# Fitting a minibinder to a DUF2059 protein

Our target was a DUF2059 domain-containing protein from Phenylobacterium aquaticum, or possibly just one domain of it.

Target sequence: MALAKRYIELSHLPDTMAGMLKSLIPAMLDQMSKGNPKATPEIKAAISGAVLEASPAMVQKLIDRAIPIYAETYSDEELEAIIAFVGSPAGQAMIAKAPLVTAKLTPAMIDIMPAFQADVLVRMCAKIDCTGMRPAAKPSAS

The site was largely helical and rich in methionine, leucine and isoleucine, with charged residues alongside. We began with a 74-residue, three-helix minibinder whose second helix made most of the contacts.

Starting design: SELERLLERLRAEGDDDDVAAVLELADELAKKVYYVLDVAIQMHFGGPPVGSSPDAREAADLVEAYFLAQAERS

This is the structural model for those sequences.
């Protein structure tokens, strides 16, 4: 429990989420309210303010629910080693950059699933007659 | 709060449909914020990709764009 809490504290999760929400909410609200005459700038500001005010409590609830899961899943020895690394300069850099790496991986890997599906099809068609069977580049069923 | 004062003003102006529309928009934003936080937390800890639901993929697109933009500004 205490070690799991320490690990999550080193992530700086509440501050990161608050910064992200302040940046994203205007665009999200604009898109949701396209063509809505009731969504004046005053109303959008009031809604975004209320959501931002409520968000820290939700983030804390997510953290409180995560703590026992980490404590149950990892041994104390594992958590102590994780905390030592995460508390180091390299560990902090890894945490801060993990979402960036994930965001860059998504476009870098976009063709892997289609290529895998095509490879599987080639291997299957080496064993069975696939005449007339072809994965569509877009949906062809109606 | 500012939202409470706004809703009270809209009620005093006599249009319950306006109040309902504002509350519905706030509820939809709260739901999307939850998905965005869920995605960002998983990405922050290096977790697996979010599920395939349209809401989860939309949230992932927004979160990915946010962090790419933050990296360009720093």
């Amino acid at each position: 429990m205490a070690l799991a809490k320490r690990y999550i504290e080193l992530s700086h999760l509440p501050d990161t989420m608050a910064g992200m929400l302040k940046s994203l909410i205007p665009a999200m609200l604009d898109q949701m309210s396209k063509g809505n005459p009731k969504a004046t700038p005053e109303i959008k500001a009031a809604i975004s303010g209320a959501v931002l005010e409520a968000s820290p409590a939700m983030v804390q609830k997510l953290i409180d629910r995560a703590i026992p899961i980490y404590a149950e899943t990892y041994s104390d020895e594992e958590l102590e080693a994780i905390i030592a690394f995460v508390g180091s300069p390299a560990g902090q850099a890894m945490i801060a950059k993990a979402p960036l790496v994930t965001a860059k991986l998504t476009p870098a890997m976009i063709d892997i699933m289609p290529a895998f599906q095509a490879d599987v099809l080639v291997r299957m068609c080496a064993k069975i007659d696939c005449t007339g069977m072809r994965p569509a580049a877009k949906p062809s069923a109606s | 709060s500012e939202l409470e004062r706004l809703l009270e003003r809209l009620r005093a102006e006599g249009d319950d449909d306006d109040v309902a529309a504002v509350l519905e928009l706030a509820d939809e934003l709260a739901k999307k914020v939850y998905y965005v936080l869920d995605v960002a937390i998983q990405m922050h800890f290096g977790g697996p990709p979010v599920g395939s639901s349209p809401d989860a993929r939309e949230a992932a697109d927004l979160v990915e764009a946010y962090f790419l933009a933050q990296a360009e500004r720093s």

Every structure and binding effect here came from a model, and none should be taken as an experimental finding. A script chose the edits, applying each set to the current lead, the best design up to that point. Edited residues always belonged to the binder, and the partners they touched to the target.

## 1. V33A and Y66H

Val33, on the second helix, touched the target's Leu21, Ile25 and Val51. Tyr66, on the third, lay against Met20 and Ser23 and hydrogen-bonded to the Met20 backbone.

With V33A and Y66H, predicted binding went down. No reliable bound arrangement emerged, so we had no new contacts to inspect. Shrinking the valine may have left a hydrophobic cavity, though the histidine could also have contributed.

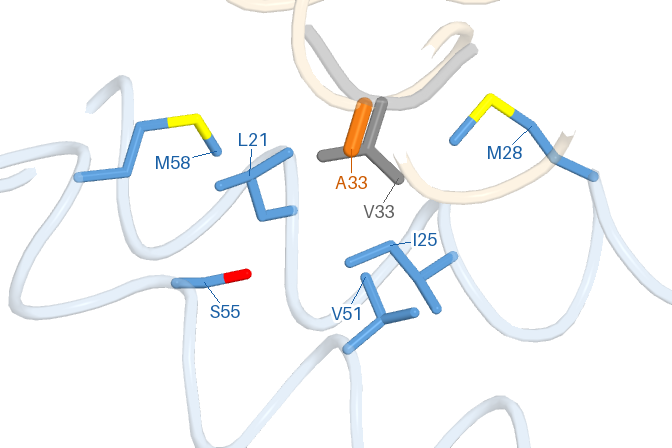
V33A near target Leu21, Ile25 and Val51, with the old side chain gray, the new one orange and the target's residues blue. Dashes in these pictures mark polar contacts in a single prediction; the text counts only contacts that most of the models share.

## 2. A40D and F67M

Ala40, on the second helix, sat against the target's Met17 and Met20, while Phe67, on the third, met Thr16 and Pro99.

In the model, this variant performed worse than the current lead, and its placement was uncertain. Burying a charge between methionines is usually costly, but losing the aromatic ring offered another explanation.

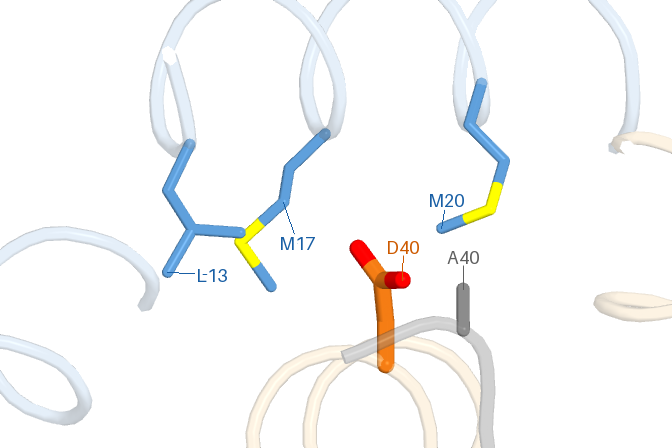
A40D with target Leu13, Met17 and Met20.

## 3. D18Q and K32T

Both edits fell on the second helix, where Asp18 formed a salt bridge with the target's Lys38 and Lys32 rested on Met32.

Under these edits, computed binding was worse, again without a trustworthy complex. Glutamine cannot form a salt bridge, and threonine lacks lysine's long hydrocarbon stem, so either change might have mattered.

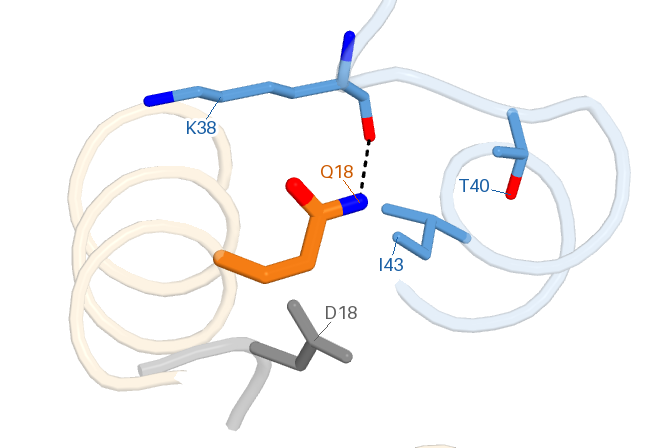
D18Q with target Lys38, Thr40 and Ile43.

## 4. A21L and G47I

Ala21, on the second helix, touched the target's Lys38. Gly47, in the following loop, had no lasting partner.

The modelled interaction gained a great deal of strength, and this variant became the current lead. Leucine stayed on Lys38, and isoleucine only grazed Thr102. Elsewhere, the binder's His44 reached Thr16, Pro48 reached Met109 and Pro49 reached Thr106, while some second-helix contacts lapsed. Replacing a flexible glycine may have settled the loop, although the edits were not separated.

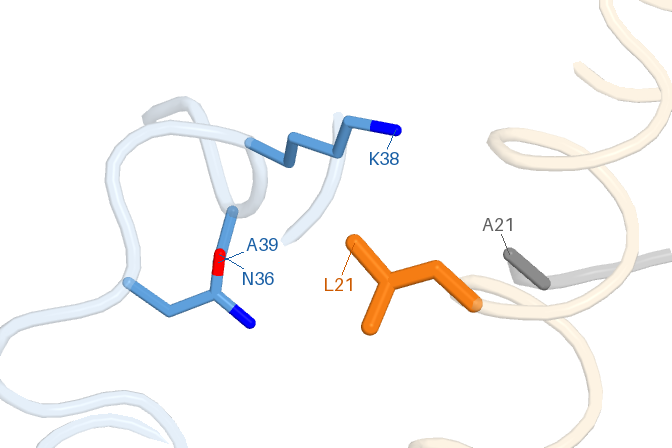
A21L with target Asn36, Lys38 and Ala39.

## 5. V50T and S53T

Both positions lay in that loop. Val50 touched the target's Met109, and Ser53 had no regular contact.

Predicted binding went up, and we carried both edits forward. Neither threonine held a steady contact, so direct packing did not explain the gain. The binder's Glu64 picked up a hydrogen bond to Thr106, and its Pro48 moved from Met109 to Thr102, perhaps reflecting a reshaped loop.

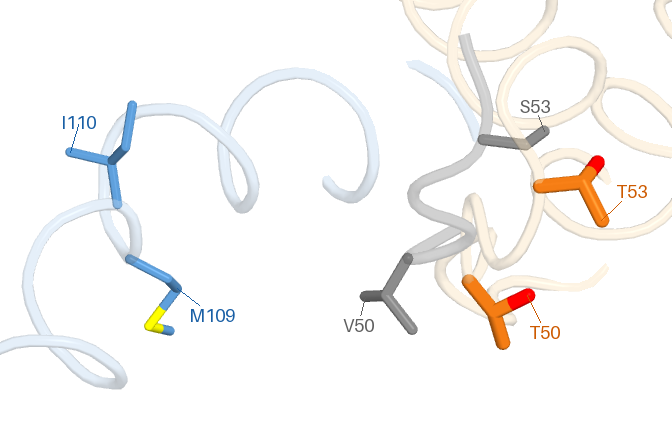
V50T and S53T with target Met109 and Ile110.

## 6. L3I and Y66H

Leu3, on the first helix, touched the target's Ala46 and Ala50. Tyr66 now lay across Met20, Ser23 and Leu24.

This variant was predicted to perform on par with the current lead, which we kept. Isoleucine added Ile47 to its partners, while histidine retained Met20 and Leu24. Seeing histidine tolerated here cast suspicion on V33A in step 1, although the surrounding design had changed.

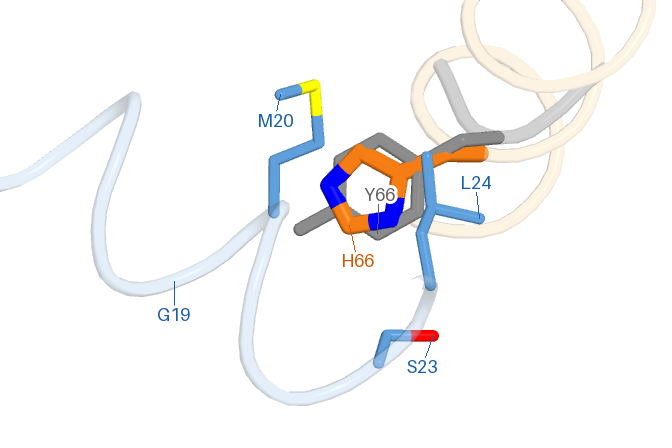
Y66H with target Gly19, Met20, Ser23 and Leu24.

## 7. Y34L and P49D

Tyr34, on the second helix, only brushed the target's Met58, and the loop's Pro49 only brushed Thr102.

Under this pair, modelled binding was far worse. Leucine sat more firmly on Met58, but aspartate found no partner, and the binder's Ala40, Met43 and Phe45 each lost a contact. The original residues may have mattered more for holding the binder's shape than for touching the target.

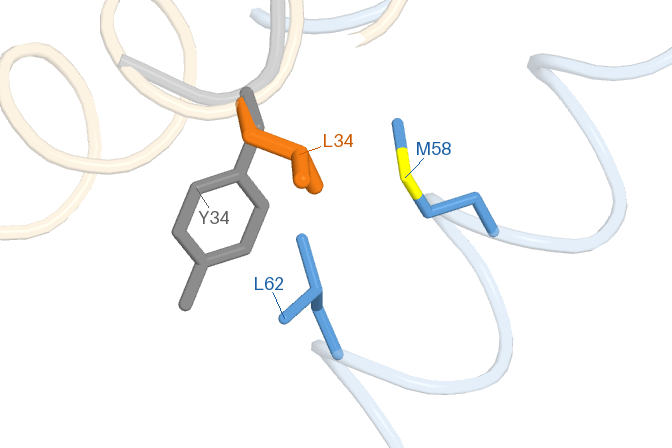
Y34L with target Met58 and Leu62.

## 8. L37I and A40V

Leu37, midway along the second helix, nestled among the target's Met17, Leu21, Met58 and Val59. One turn on, Ala40 met Met17 and Met20.

The predicted interaction lost much of its strength. Both replacements kept those partners, and isoleucine added Leu62, but the binder's His44 lost Thr16 and its hydrogen bond to the Ser11 backbone. Side chains that branch close to the backbone may have nudged this closely fitted helix out of place.

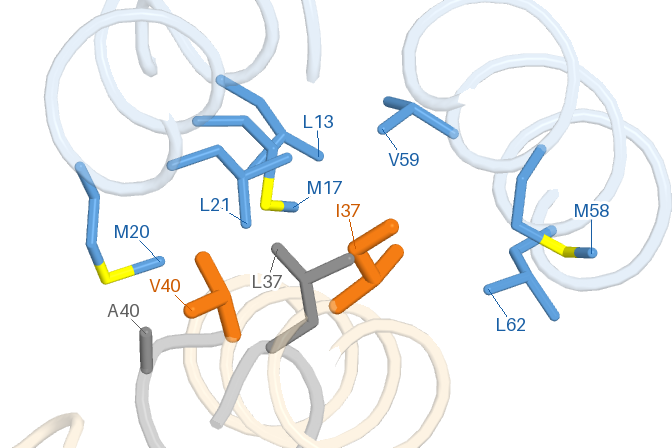
L37I and A40V with target Met17, Met20, Leu21, Met58, Val59 and Leu62.

## 9. V36I and F45D

Val36, on the second helix, touched the target's Met20 and Met28. Phe45, at the end of that helix, covered Ser11 and Leu13.

Computed binding went down. Isoleucine added Leu24, whereas aspartate left both of phenylalanine's partners and merely skimmed Tyr70. Putting a charge beside the target's Leu13 seemed the likelier problem.

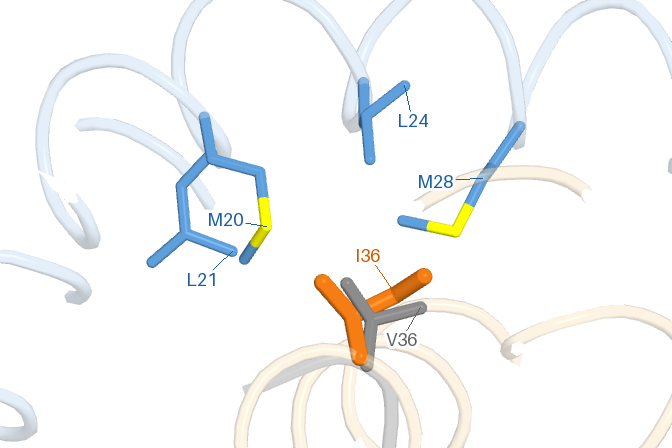
V36I with target Met20, Leu21, Leu24 and Met28.

## 10. A26W and P48Y

Ala26, on the second helix, lightly touched the target's Ile47 and Val51, and the loop's Pro48 rested on Thr102.

The variant performed worse than the current lead in the prediction. Tryptophan spread over Ile47, Ala50 and Val51, and tyrosine reached Thr106 and Met109. Those added contacts did not account for the decline; crowding or lost proline rigidity might have.

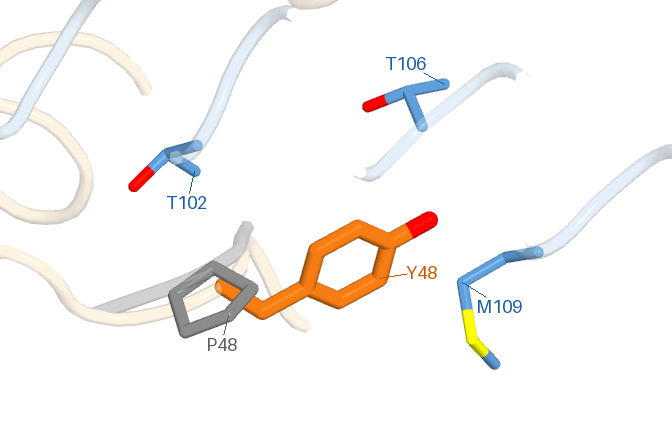
P48Y with target Thr102, Thr106 and Met109.

## 11. H44T and V63R

His44, late in the second helix, hydrogen-bonded to the target's Ser11 backbone and touched Leu13 and Thr16. Val63, on the third helix, lay against Met20.

Under these edits, predicted binding was much worse. Threonine kept Leu13 and made a backbone hydrogen bond to Tyr7, but lost Ser11 and Thr16. Arginine left Met20 for Met109. We had probably disturbed both a polar anchor and a hydrophobic fit.

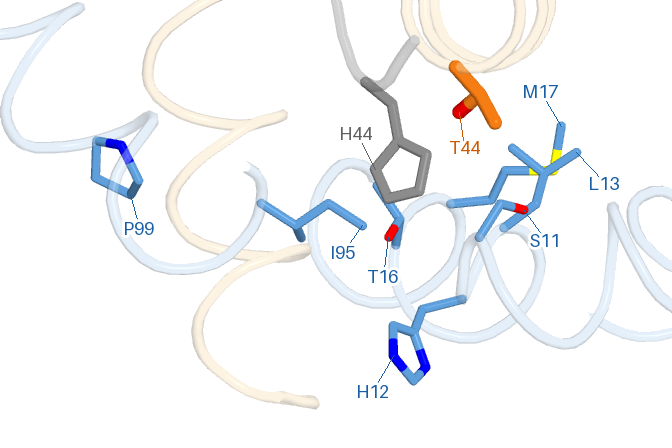
H44T with target Ser11, Leu13 and Thr16.

## 12. L21S and E28L

On the binder's second helix, Leu21 leaned on the target's Lys38, and Glu28 on Met32.

The modelled interaction kept about the same strength, so the current lead stayed. Serine scarcely reached Lys38, which the binder's Asp18 now touched, and the new leucine kept Met32. Unless the edits offset each other, this hinted that G47I had mattered more than A21L in step 4.

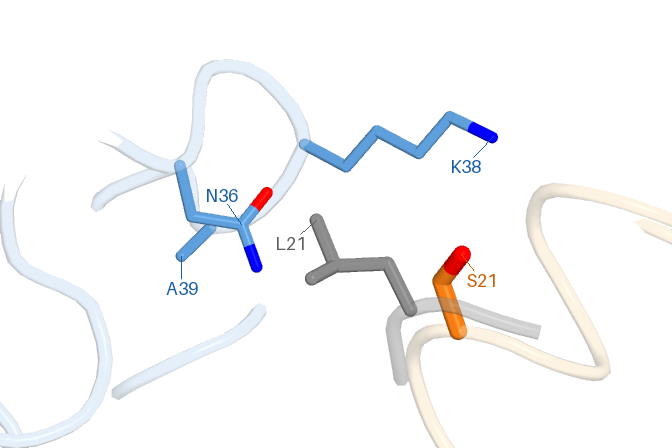
L21S with target Asn36, Lys38 and Ala39.

## 13. A60Y and Y66W

Both edits fell on the third helix. Ala60 had no consistent partner, while Tyr66 touched the target's Met20, Ser23 and Leu24.

Predicted binding went up, giving us a new current lead. Tyr60 hydrogen-bonded to the Ala103 backbone and rested on Thr106, and Trp66 covered Thr16, Gly19 and Met20. The binder's Pro48 shifted to Thr106 and Met109, though its Glu64 lost a hydrogen bond. Either ring may have helped by covering open surface, such as that left by the target's small Gly19.

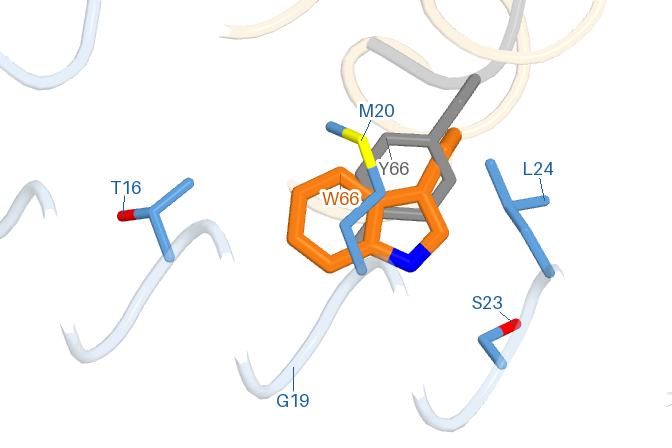
Y66W with target Thr16, Gly19, Met20, Ser23 and Leu24.

## 14. I47V and L62E

The loop's Ile47 just grazed the target's Thr102, and Leu62, on the third helix, touched Met28.

This variant was computed to perform far worse than the current lead. Both replacements kept their contacts, but the binder's Pro48 and Pro49 came away from Thr106. A charge against methionine was a plausible cost, as was weaker support for the loop.

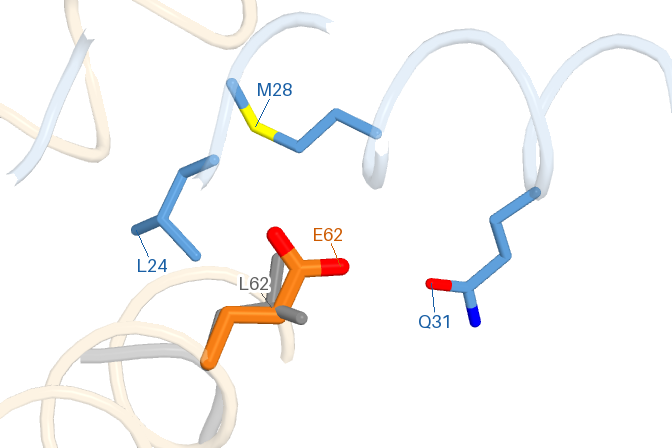
L62E with target Leu24, Met28 and Gln31.

## 15. L21K and I47Y

The binder's Leu21 still rested on the target's Lys38, and its Ile47 remained at the fringe of Thr102.

Under this pair, predicted binding was worse. Each new side chain made only glancing contact with the same partner, and the binder's Pro48 lost Thr106 and Met109. Repulsion between the two lysines or a displaced loop could have been responsible.

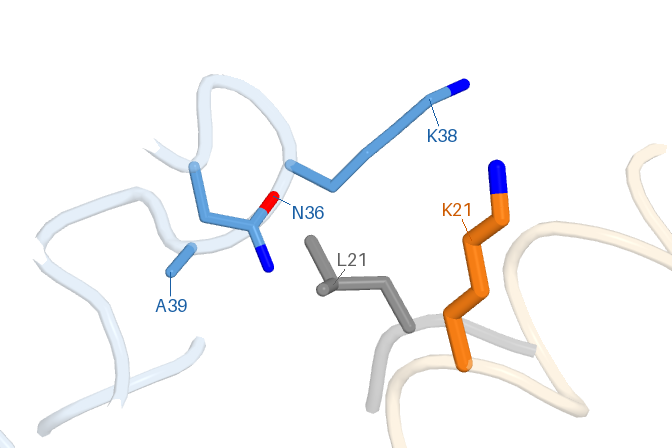
L21K with target Asn36, Lys38 and Ala39.

## 16. E2Q and F67Y

Glu2, on the first helix, skimmed the target's Ala45 and Ala46. The binder's Phe67 sat among Thr16, Met20 and Pro99.

The computed interaction held roughly its strength, and neither edit was adopted. Glutamine settled on Ala46, and tyrosine kept all of phenylalanine's partners, suggesting room for a hydroxyl. The binder's Pro48 again lost Thr106 and Met109, so that loss alone did not reliably signal a decline.

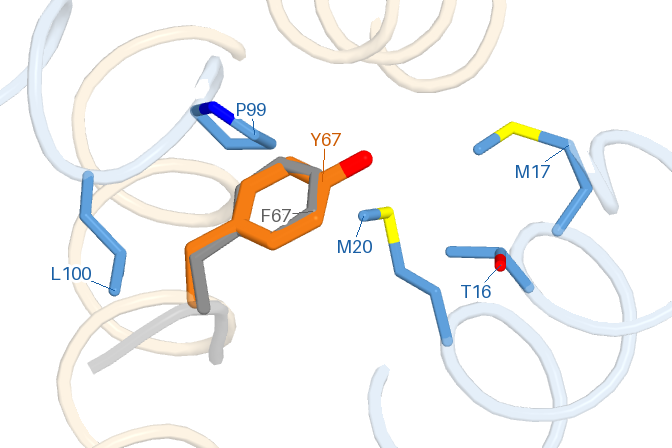
F67Y with target Thr16, Met20 and Pro99.

## 17. M43Y and T50L

Met43, on the second helix, touched the target's Pro99, Thr102 and Ala103. The loop's Thr50 had by now reached Ile110.

Predicted binding went down sharply. Tyrosine kept methionine's partners and leucine switched to Met109, but the binder's Tyr60 lost its hydrogen bond to Ala103. A rigid ring may have crowded a space that suited flexible methionine, or leucine may have shifted the loop.

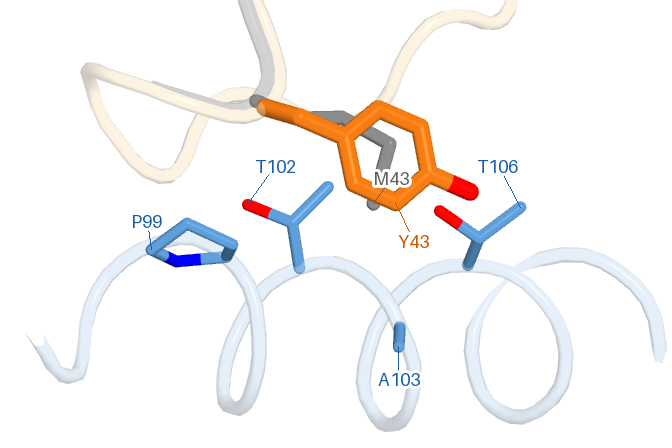
M43Y with target Pro99, Thr102, Ala103 and Thr106.

## What this target wanted

The best design came from step 13 and carried A21L, G47I, V50T, S53T, A60Y and Y66W. It was predicted to bind far better than the start, with a confidently modelled interface.

Final design: SELERLLERLRAEGDDDDVALVLELADELAKKVYYVLDVAIQMHFGIPPTGSTPDAREAYDLVEAWFLAQAERS

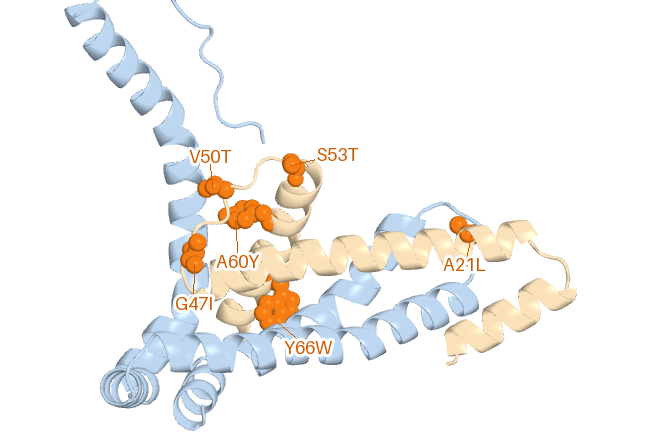
The final complex, with the target pale blue, the binder pale orange and side chains that differ from the start as orange spheres.

Because edits came in pairs, each position's preference remained an inference. The predictions favored a hydrophobic second helix, with binder Leu29, Val33, Val36, Leu37 and a small Ala40 against the target's methionine-rich surface. At its end, they favored flexible Met43 by the target's Pro99, His44 bonding to the Ser11 backbone and Phe45 on Leu13.

In the binder's loop, they favored Ile47, both prolines, Thr50 and Thr53, perhaps as much for shape as for contact. On its third helix, they favored nonpolar Leu62 and Val63, with aromatic rings at 60, 66 and 67. Binder positions 2, 3 and 28 appeared more forgiving.

The predictions argued against charges at binder positions 40, 45, 62 and 63, branched replacements at 37 and 40, and added bulk at 26, 43 and 48. Above all, they favored keeping the hydrophobic fit and the hydrogen bonds to the target's backbone over simply adding contacts.